A phenylalanine set among glutamines marks the binding site on the target, a DUF4168 domain-containing protein from Cytophagales. Every structure and binding outcome described here is computed rather than measured.

Target sequence: MPVALSAQQIPGQQDQPVKEDFSDAEIEQFVAINMDMMPIQQAAEAKMIDAIESAGLEIERFQQLFQAQQLGNITDASEDPQEIAKFNEAGQQIMKVQEEANQEIQQMILDADMQVQTFQEISTAYQQSPVVKAKVDQILEKME

Starting minibinder, 80 residues: SLKEEFERAAFLFGNGEEAPDPVKEIIEKVEKGKGSKKEYISLLFFAIRVIFKLNKKGLPEETKKAIELNAKILEELKKQ

Co-folded model of the target and the binder:
């Protein structure tokens, strides 16, 4: 009974070429969806900037605190409890903004009659397949 | 550019586990110091989102590379 689980994400699958046999219509739809995502990503960035500034931090200072946190010790950058509280407030809002943007994008993919997994497979092929990259880039060049 | 923005968006929602060529291109741009303040702020948030993605996937070496990218962006932003 567990055979279906073992077939879905086999680690050895990465030793083989990614899926490349998307139709022209699927690639065109992928490009269109990606273009529609850009305003959502730009709005998310604006909200993240607002979250940092509304918490009372400069962007550069937030970044210094974030870097120290990622390296394992926020106290390397700050020992002020009020500043750390501002960082945590901004960070919570940034994570919320990112989750909301991701949900909006997933709904956009579904509304365009594409499965999220198919979108992700084309995204991966765009990064790893010269054939798919060339097809996508050709469409993008016509848009510029 | 449109292609650069498209490549960043495609990376964020792809299944890839390595830092792809679009991230390498961003690293080169940052190392050359040719971006504007607005571009560096946008790249900062892109790097933060890449770190979140790679951490969620449990990819520590790729996450370390994204943290290094974020540090380089911060250094260039300070010069503005």
């Amino acid at each position: 009974m567990p055979v279906a689980l073992s077939a879905q994400q086999i680690p050895g699958q990465q030793d083989q070429p990614v899926k490349e046999d998307f139709s022209d219509a699927e690639i065109e739809q992928f490009v269109a969806i990606n273009m529609d995502m850009m305003p959502i990503q730009q709005a998310a960035e604006a909200k993240m900037i607002d979250a940092i500034e509304s918490a009372g931090l400069e962007i550069e200072r937030f970044q210094q605190l974030f870097q120290a946190q990622q390296l394992g010790n926020i106290t390397d950058a700050s020992e002020d409890p009020q500043e750390i509280a501002k960082f945590n407030e901004a960070g919570q809002q940034i994570m919320k903004v990112q989750e909301e943007a991701n949900q909006e994008i997933q709904q956009m993919i579904l509304d365009a009659d594409m499965q999220v997994q198919t979108f992700q497979e084309i995204s991966t092929a765009y990064q790893q397949s010269p054939v798919v990259k060339a097809k996508v880039d050709q469409i993008l060049e016509k848009m510029e | 550019s449109l292609k650069e923005e498209f490549e960043r968006a495609a990376f964020l929602f792809g299944n890839g586990e390595e830092a792809p060529d679009p991230v390498k291109e961003i690293i080169e741009k940052v190392e050359k110091g040719k971006g504007s303040k607005k571009e560096y702020i946008s790249l900062l948030f892109f790097a933060i989102r890449v770190i979140f993605k790679l951490n969620k996937k449990g990819l520590p070496e790729e996450t370390k590379k994204a943290i290094e990218l974020n540090a380089k962006i911060l250094e260039e932003l300070k010069k503005q």

That phenylalanine, target Phe66, meets binder helix 3, with helix 4 alongside. Binder helix 1 lies against target Met38 and Tyr126. Each variant edits the best binder so far, the reference, and is compared with it.

In E5Q+F52N, the original Glu5 in helix 1 touches target Met38, and Phe52 in helix 3 rests against target Phe66, Ile94 and Met95. The variant shows better predicted binding and becomes the reference. Gln5 keeps its contact, while Asn52 only grazes the target, so the contacts do not readily explain the gain.

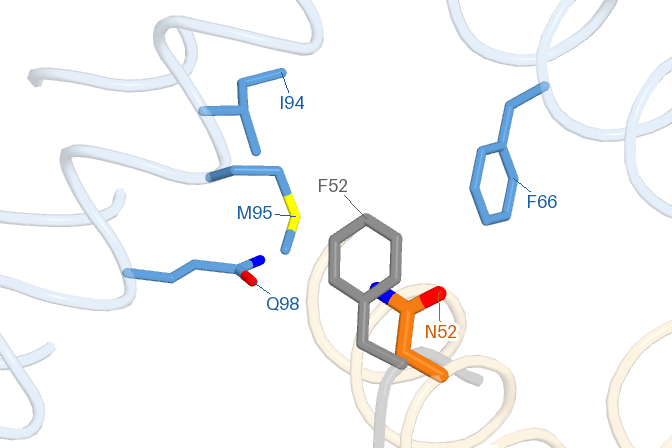
F52N beside target Phe66, Ile94, Met95 and Gln98, with the old side chain gray, the new orange and target residues blue. In every panel, a dashed line is a polar contact in that particular model; the text follows the consensus of the predictions, so the two can differ.

F11Y+N70D replaces Phe11 in helix 1, against target Gln127, and Asn70 in helix 4, hydrogen-bonded to target Gln67. In the model, this looks like a large step backward. The binder shifts, and both new residues make only glancing contact. Neither edit can be blamed alone.

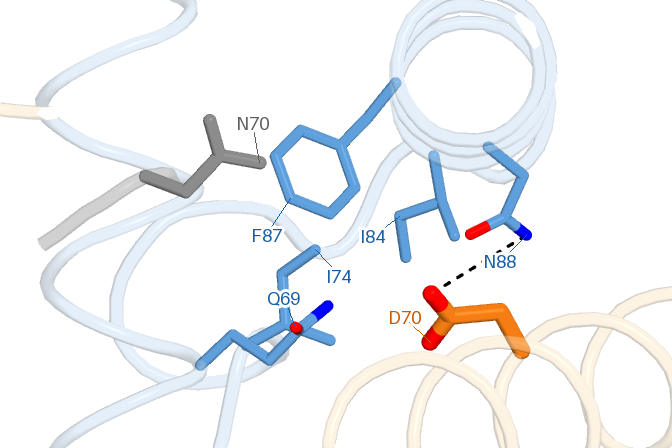
N70D with target Gln69, Ile74, Ile84, Phe87 and Asn88, designs superimposed.

K3R+S42G changes Lys3 in helix 1, which touches target Asp137 and pairs with Glu141, and Ser42 in helix 3, hydrogen-bonded to target Glu45. For this binder, the pair greatly hinders predicted binding. Arg3 pairs with target Asp137 near the like-charged Lys133, and Gly42 retains only a backbone bond. Losing the serine hydroxyl may contribute.

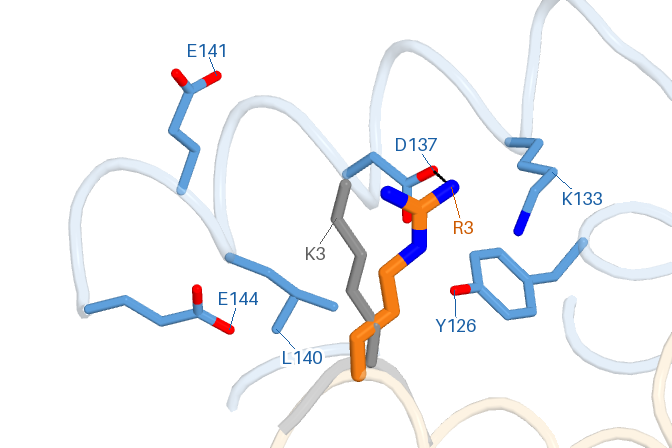
K3R among target Lys133, Asp137 and Glu141.

L74F+K78F alters helix 4, where Leu74 contacts target Glu60, Gln63 and Gln64, and Lys78 also touches that last glutamine. These edits sharply weaken modelled binding. Phe74 meets only target Gln63, Phe78 meets target Glu60, and hydrogen bonds disappear elsewhere. Bulky rings may fit this polar surface poorly.

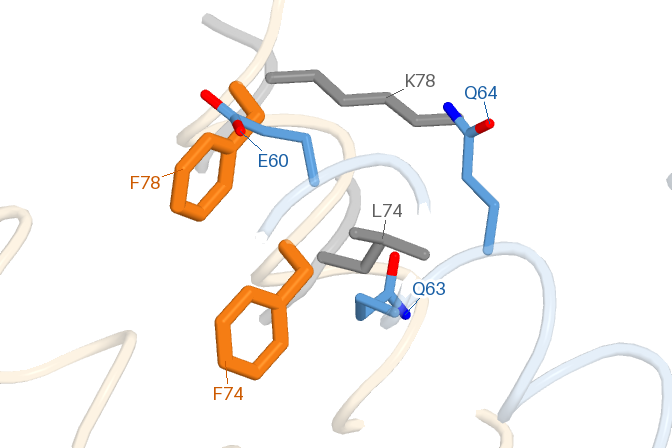
L74F+K78F beside target Glu60, Gln63 and Gln64.

K3V replaces only the lysine that forms a salt bridge with target Glu141. The variant shows far poorer predicted binding. No reliable placement emerges, suggesting that short, uncharged valine cannot stand in for lysine beside this acidic patch.

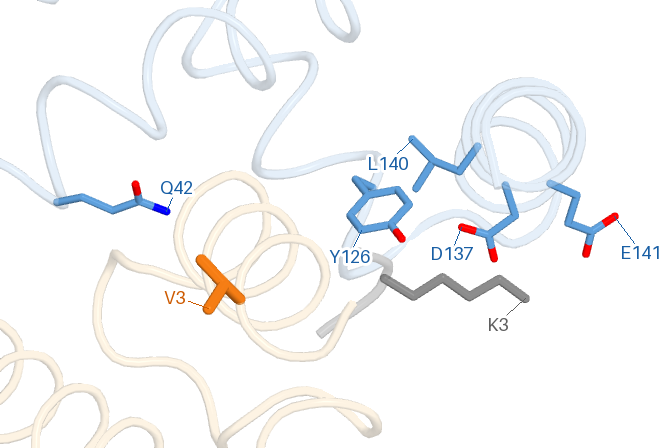
K3V overlaid on the reference, near target Asp137, Leu140 and Glu141.

I48M+R49D edits helix 3, where Ile48 contacts target Gln63 and Phe66, and Arg49 brushes target Gln41 and Gln98. The computed result looks like an improvement, and both edits join the reference. Met48 additionally reaches target Phe62, and Asp49 hydrogen-bonds to target Gln98. Flexible methionine packing against aromatic rings, the new bond, or both could be responsible.

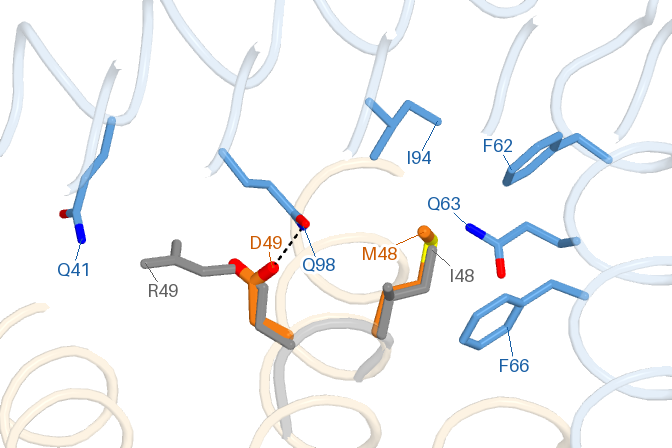
I48M+R49D with target Phe62, Gln63, Phe66 and Gln98.

E7M+N55Q changes Glu7 in helix 1, which touches target Tyr126 and pairs with Lys133, and Asn55 in helix 3, hydrogen-bonded to target Gln70. The pair is predicted to be roughly binding-neutral and is not kept. Gln55 preserves the bond, while Met7 lies against target Tyr126 and Gln127, perhaps offsetting the lost salt bridge.

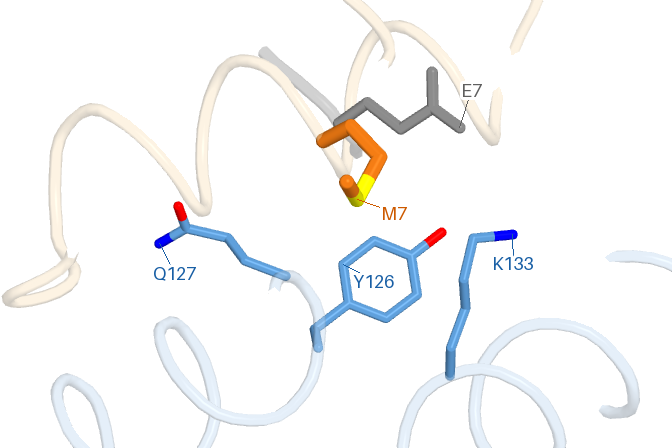
E7M near target Tyr126, Gln127 and Lys133.

K78F now comes alone, replacing a lysine that skims target Glu60 and Gln64. This edit greatly weakens predicted binding. The binder moves, and Phe78 finds no lasting partner. This polar edge may prefer a flexible, charged side chain.

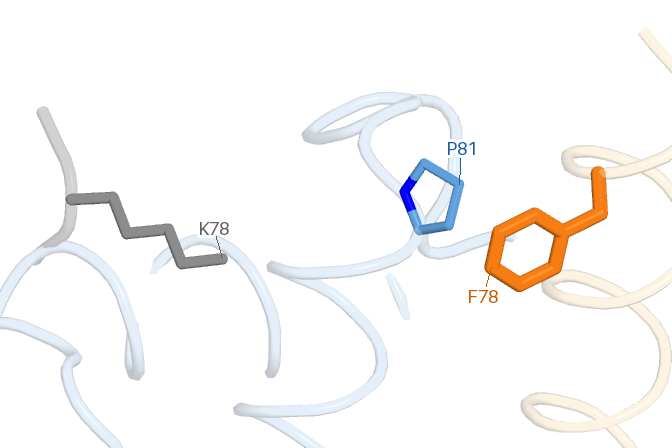
K78F with target Pro81, designs superimposed.

G14S+N70Y replaces loop residue Gly14, lightly touching the target around Ser123, and Asn70, now hydrogen-bonded to target Gln63 and Gln67. The variant shows essentially unchanged predicted binding, so the reference stands. Ser14 bonds to target Gln127, while Tyr70 bonds to the backbone of target Gln63 and reaches Phe66. Contacts lost along binder helix 1 may cancel these gains.

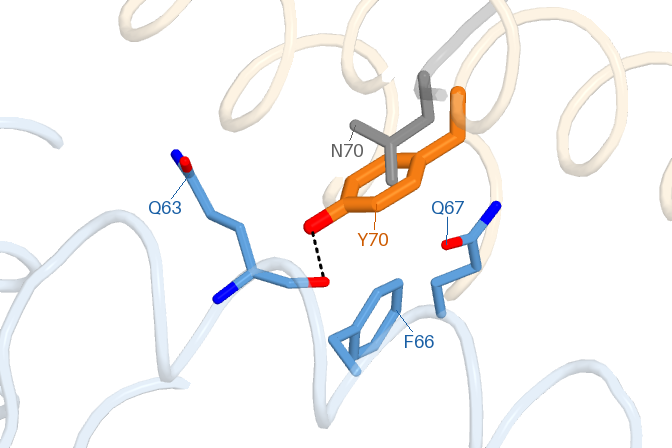
N70Y beside target Gln63, Phe66 and Gln67.

E17Y changes a loop glutamate that has no persistent target contact. The prediction looks like a large step backward. Tyr17 finds no partner either, and although helix 1 contacts rearrange, they offer no clear explanation.

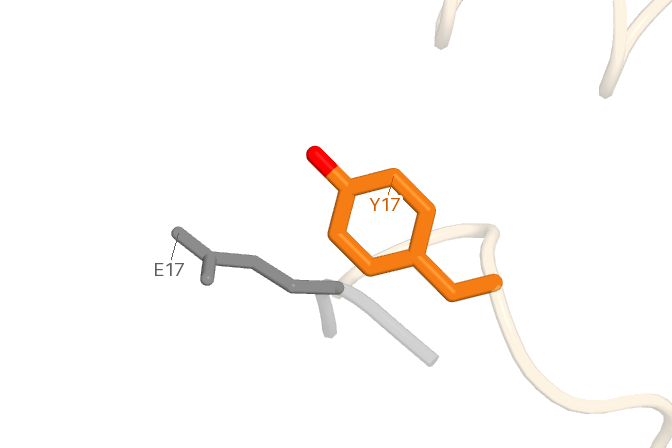
E17Y with designs superimposed and no target residue close enough to draw.

N70H returns to the asparagine bonded to target Gln63 and Gln67. For this binder, the edit helps predicted binding and enters the reference. His70 keeps a bond to target Gln63 and adds packing against Phe66. A compact polar ring apparently serves both purposes. Tyrosine makes similar contacts without a net gain, but it is larger and comes with a second edit.

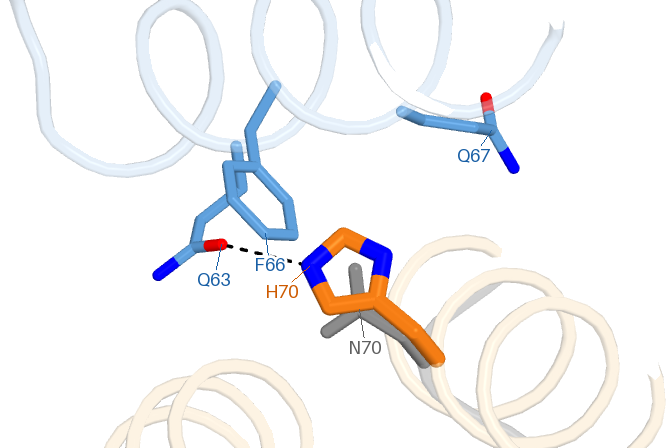
N70H beside target Gln63, Phe66 and Gln67.

L12A+I67V shortens Leu12 in helix 1, which grazes target Ala4, and Ile67 in helix 4, against target Gln70. These edits leave modelled binding about as it is and are set aside. Val67 retains its contact and Ala12 remains peripheral, suggesting that the trimmed atoms matter little.

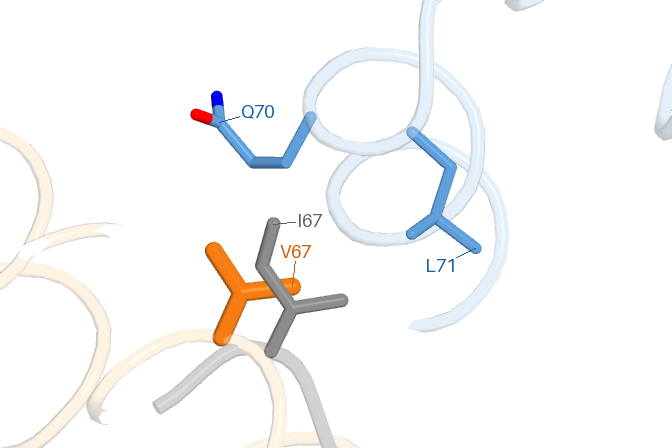
I67V near target Gln70 and Leu71.

F11L+I67E changes that same isoleucine along with Phe11, now only brushing target Gln127. The variant shows far poorer predicted binding. It has no dependable bound arrangement. A charge at a packing position may be costly, although both variants that replace Phe11 also fare badly.

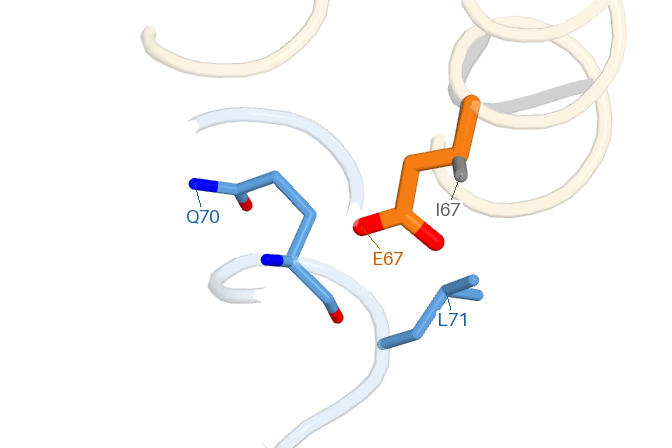
I67E overlaid on the reference, near target Gln70 and Leu71.

L44E replaces a helix 3 leucine resting on target Gln63. In the model, it looks like a major setback. Glu44 keeps the contact and even adds a hydrogen bond, which probably fails to repay the cost of shielding a polar group from water.

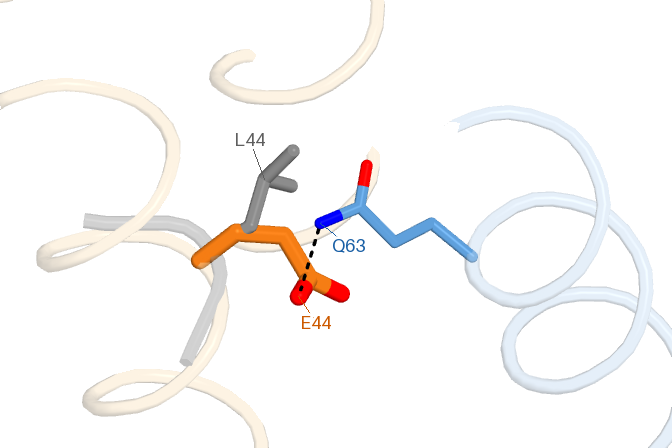
L44E against target Gln63.

G14S+I67V revisits the loop glycine near target Ser123 and the isoleucine against target Gln70. The combination is computed to be about binding-neutral and is not kept. Ser14 settles against target Ser123 and Val67 holds its contact, while binder Leu2 loses contacts, possibly an even trade.

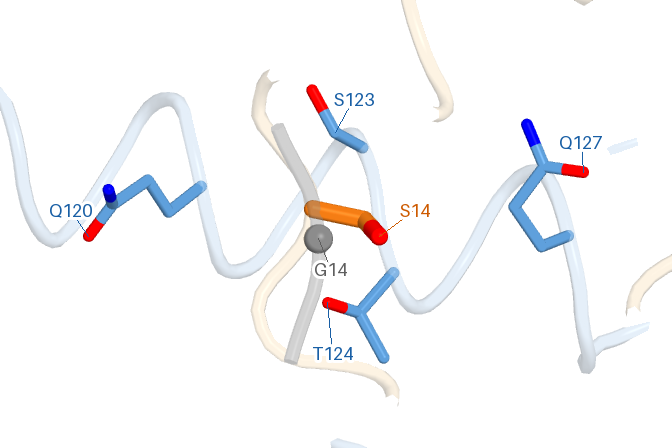
G14S among target Gln120, Ser123, Thr124 and Gln127.

L12A+F13A trims the peripheral Leu12 and its neighbor Phe13, which nestles among target Val3, Ala4, Leu5, Met37, Ile105 and Phe119. These edits severely weaken predicted binding. Neither alanine holds a contact, and the binder shifts. Since L12A is tolerated alongside I67V, losing the ring from this hydrophobic pocket is the likelier cause.

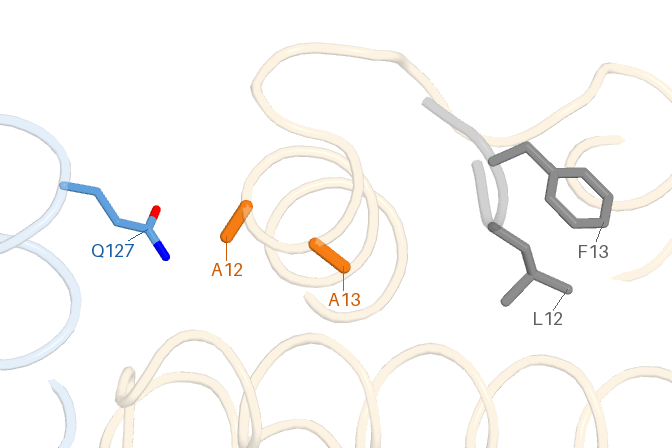
L12A+F13A with target Gln127, designs superimposed.

S42R+L44Q replaces the serine bonded to target Glu45 and the leucine against target Gln63. The variant shows much poorer predicted binding. Arg42 gains a salt bridge to target Glu45, and Gln44 keeps its contact. Polarity at position 44 may again be costly, though arginine's bulk could also contribute.

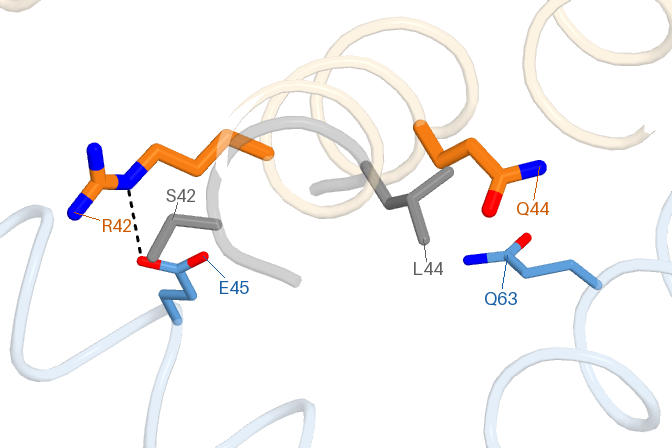
S42R+L44Q beside target Glu45 and Gln63.

The best design carries E5Q+I48M+R49D+F52N+N70H. It has a confidently modelled interface and is predicted to bind far better than the start.

Final sequence: SLKEQFERAAFLFGNGEEAPDPVKEIIEKVEKGKGSKKEYISLLFFAMDVINKLNKKGLPEETKKAIELHAKILEELKKQ

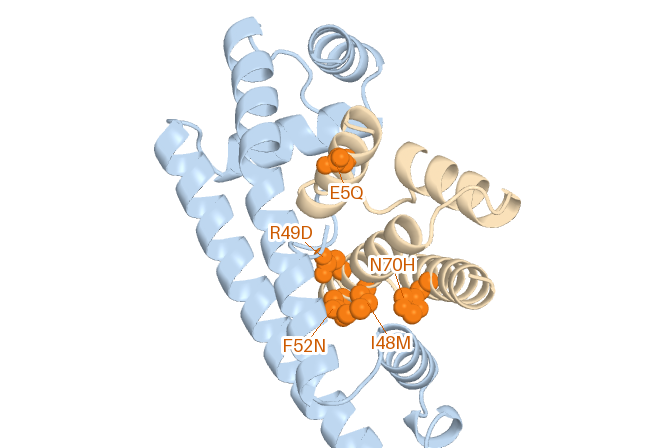
The final complex, with the target pale blue, the binder pale orange and the changed side chains as orange spheres.

The predictions favor a binder that covers two hydrophobic regions of this target. In helix 1, Leu2 and Phe6 cover target Met35, Met38 and Leu140, while the large ring of binder Phe13 fills the pocket by target Ile105 and Phe119. In helix 3, Phe45 meets target Met48, Ile49 and Ile52, the binder's flexible Met48 reaches target Phe62 and Phe66, and position 44 does best as nonpolar leucine.

Around this core, the models favor polar binder residues: lysine at 3 beside target Asp137, serine at 42 for target Glu45, aspartate at 49 for target Gln98, and histidine at 70 for target Gln63 and Phe66. Only the histidine's gain is isolated by a single edit. The predictions discourage valine at binder position 3, glutamate at 44, tyrosine at 17 and phenylalanine at 78, and, less certainly, removing the rings at 11 and 13 or placing a charge at 67. An added hydrogen bond or salt bridge does not by itself ensure better predicted binding.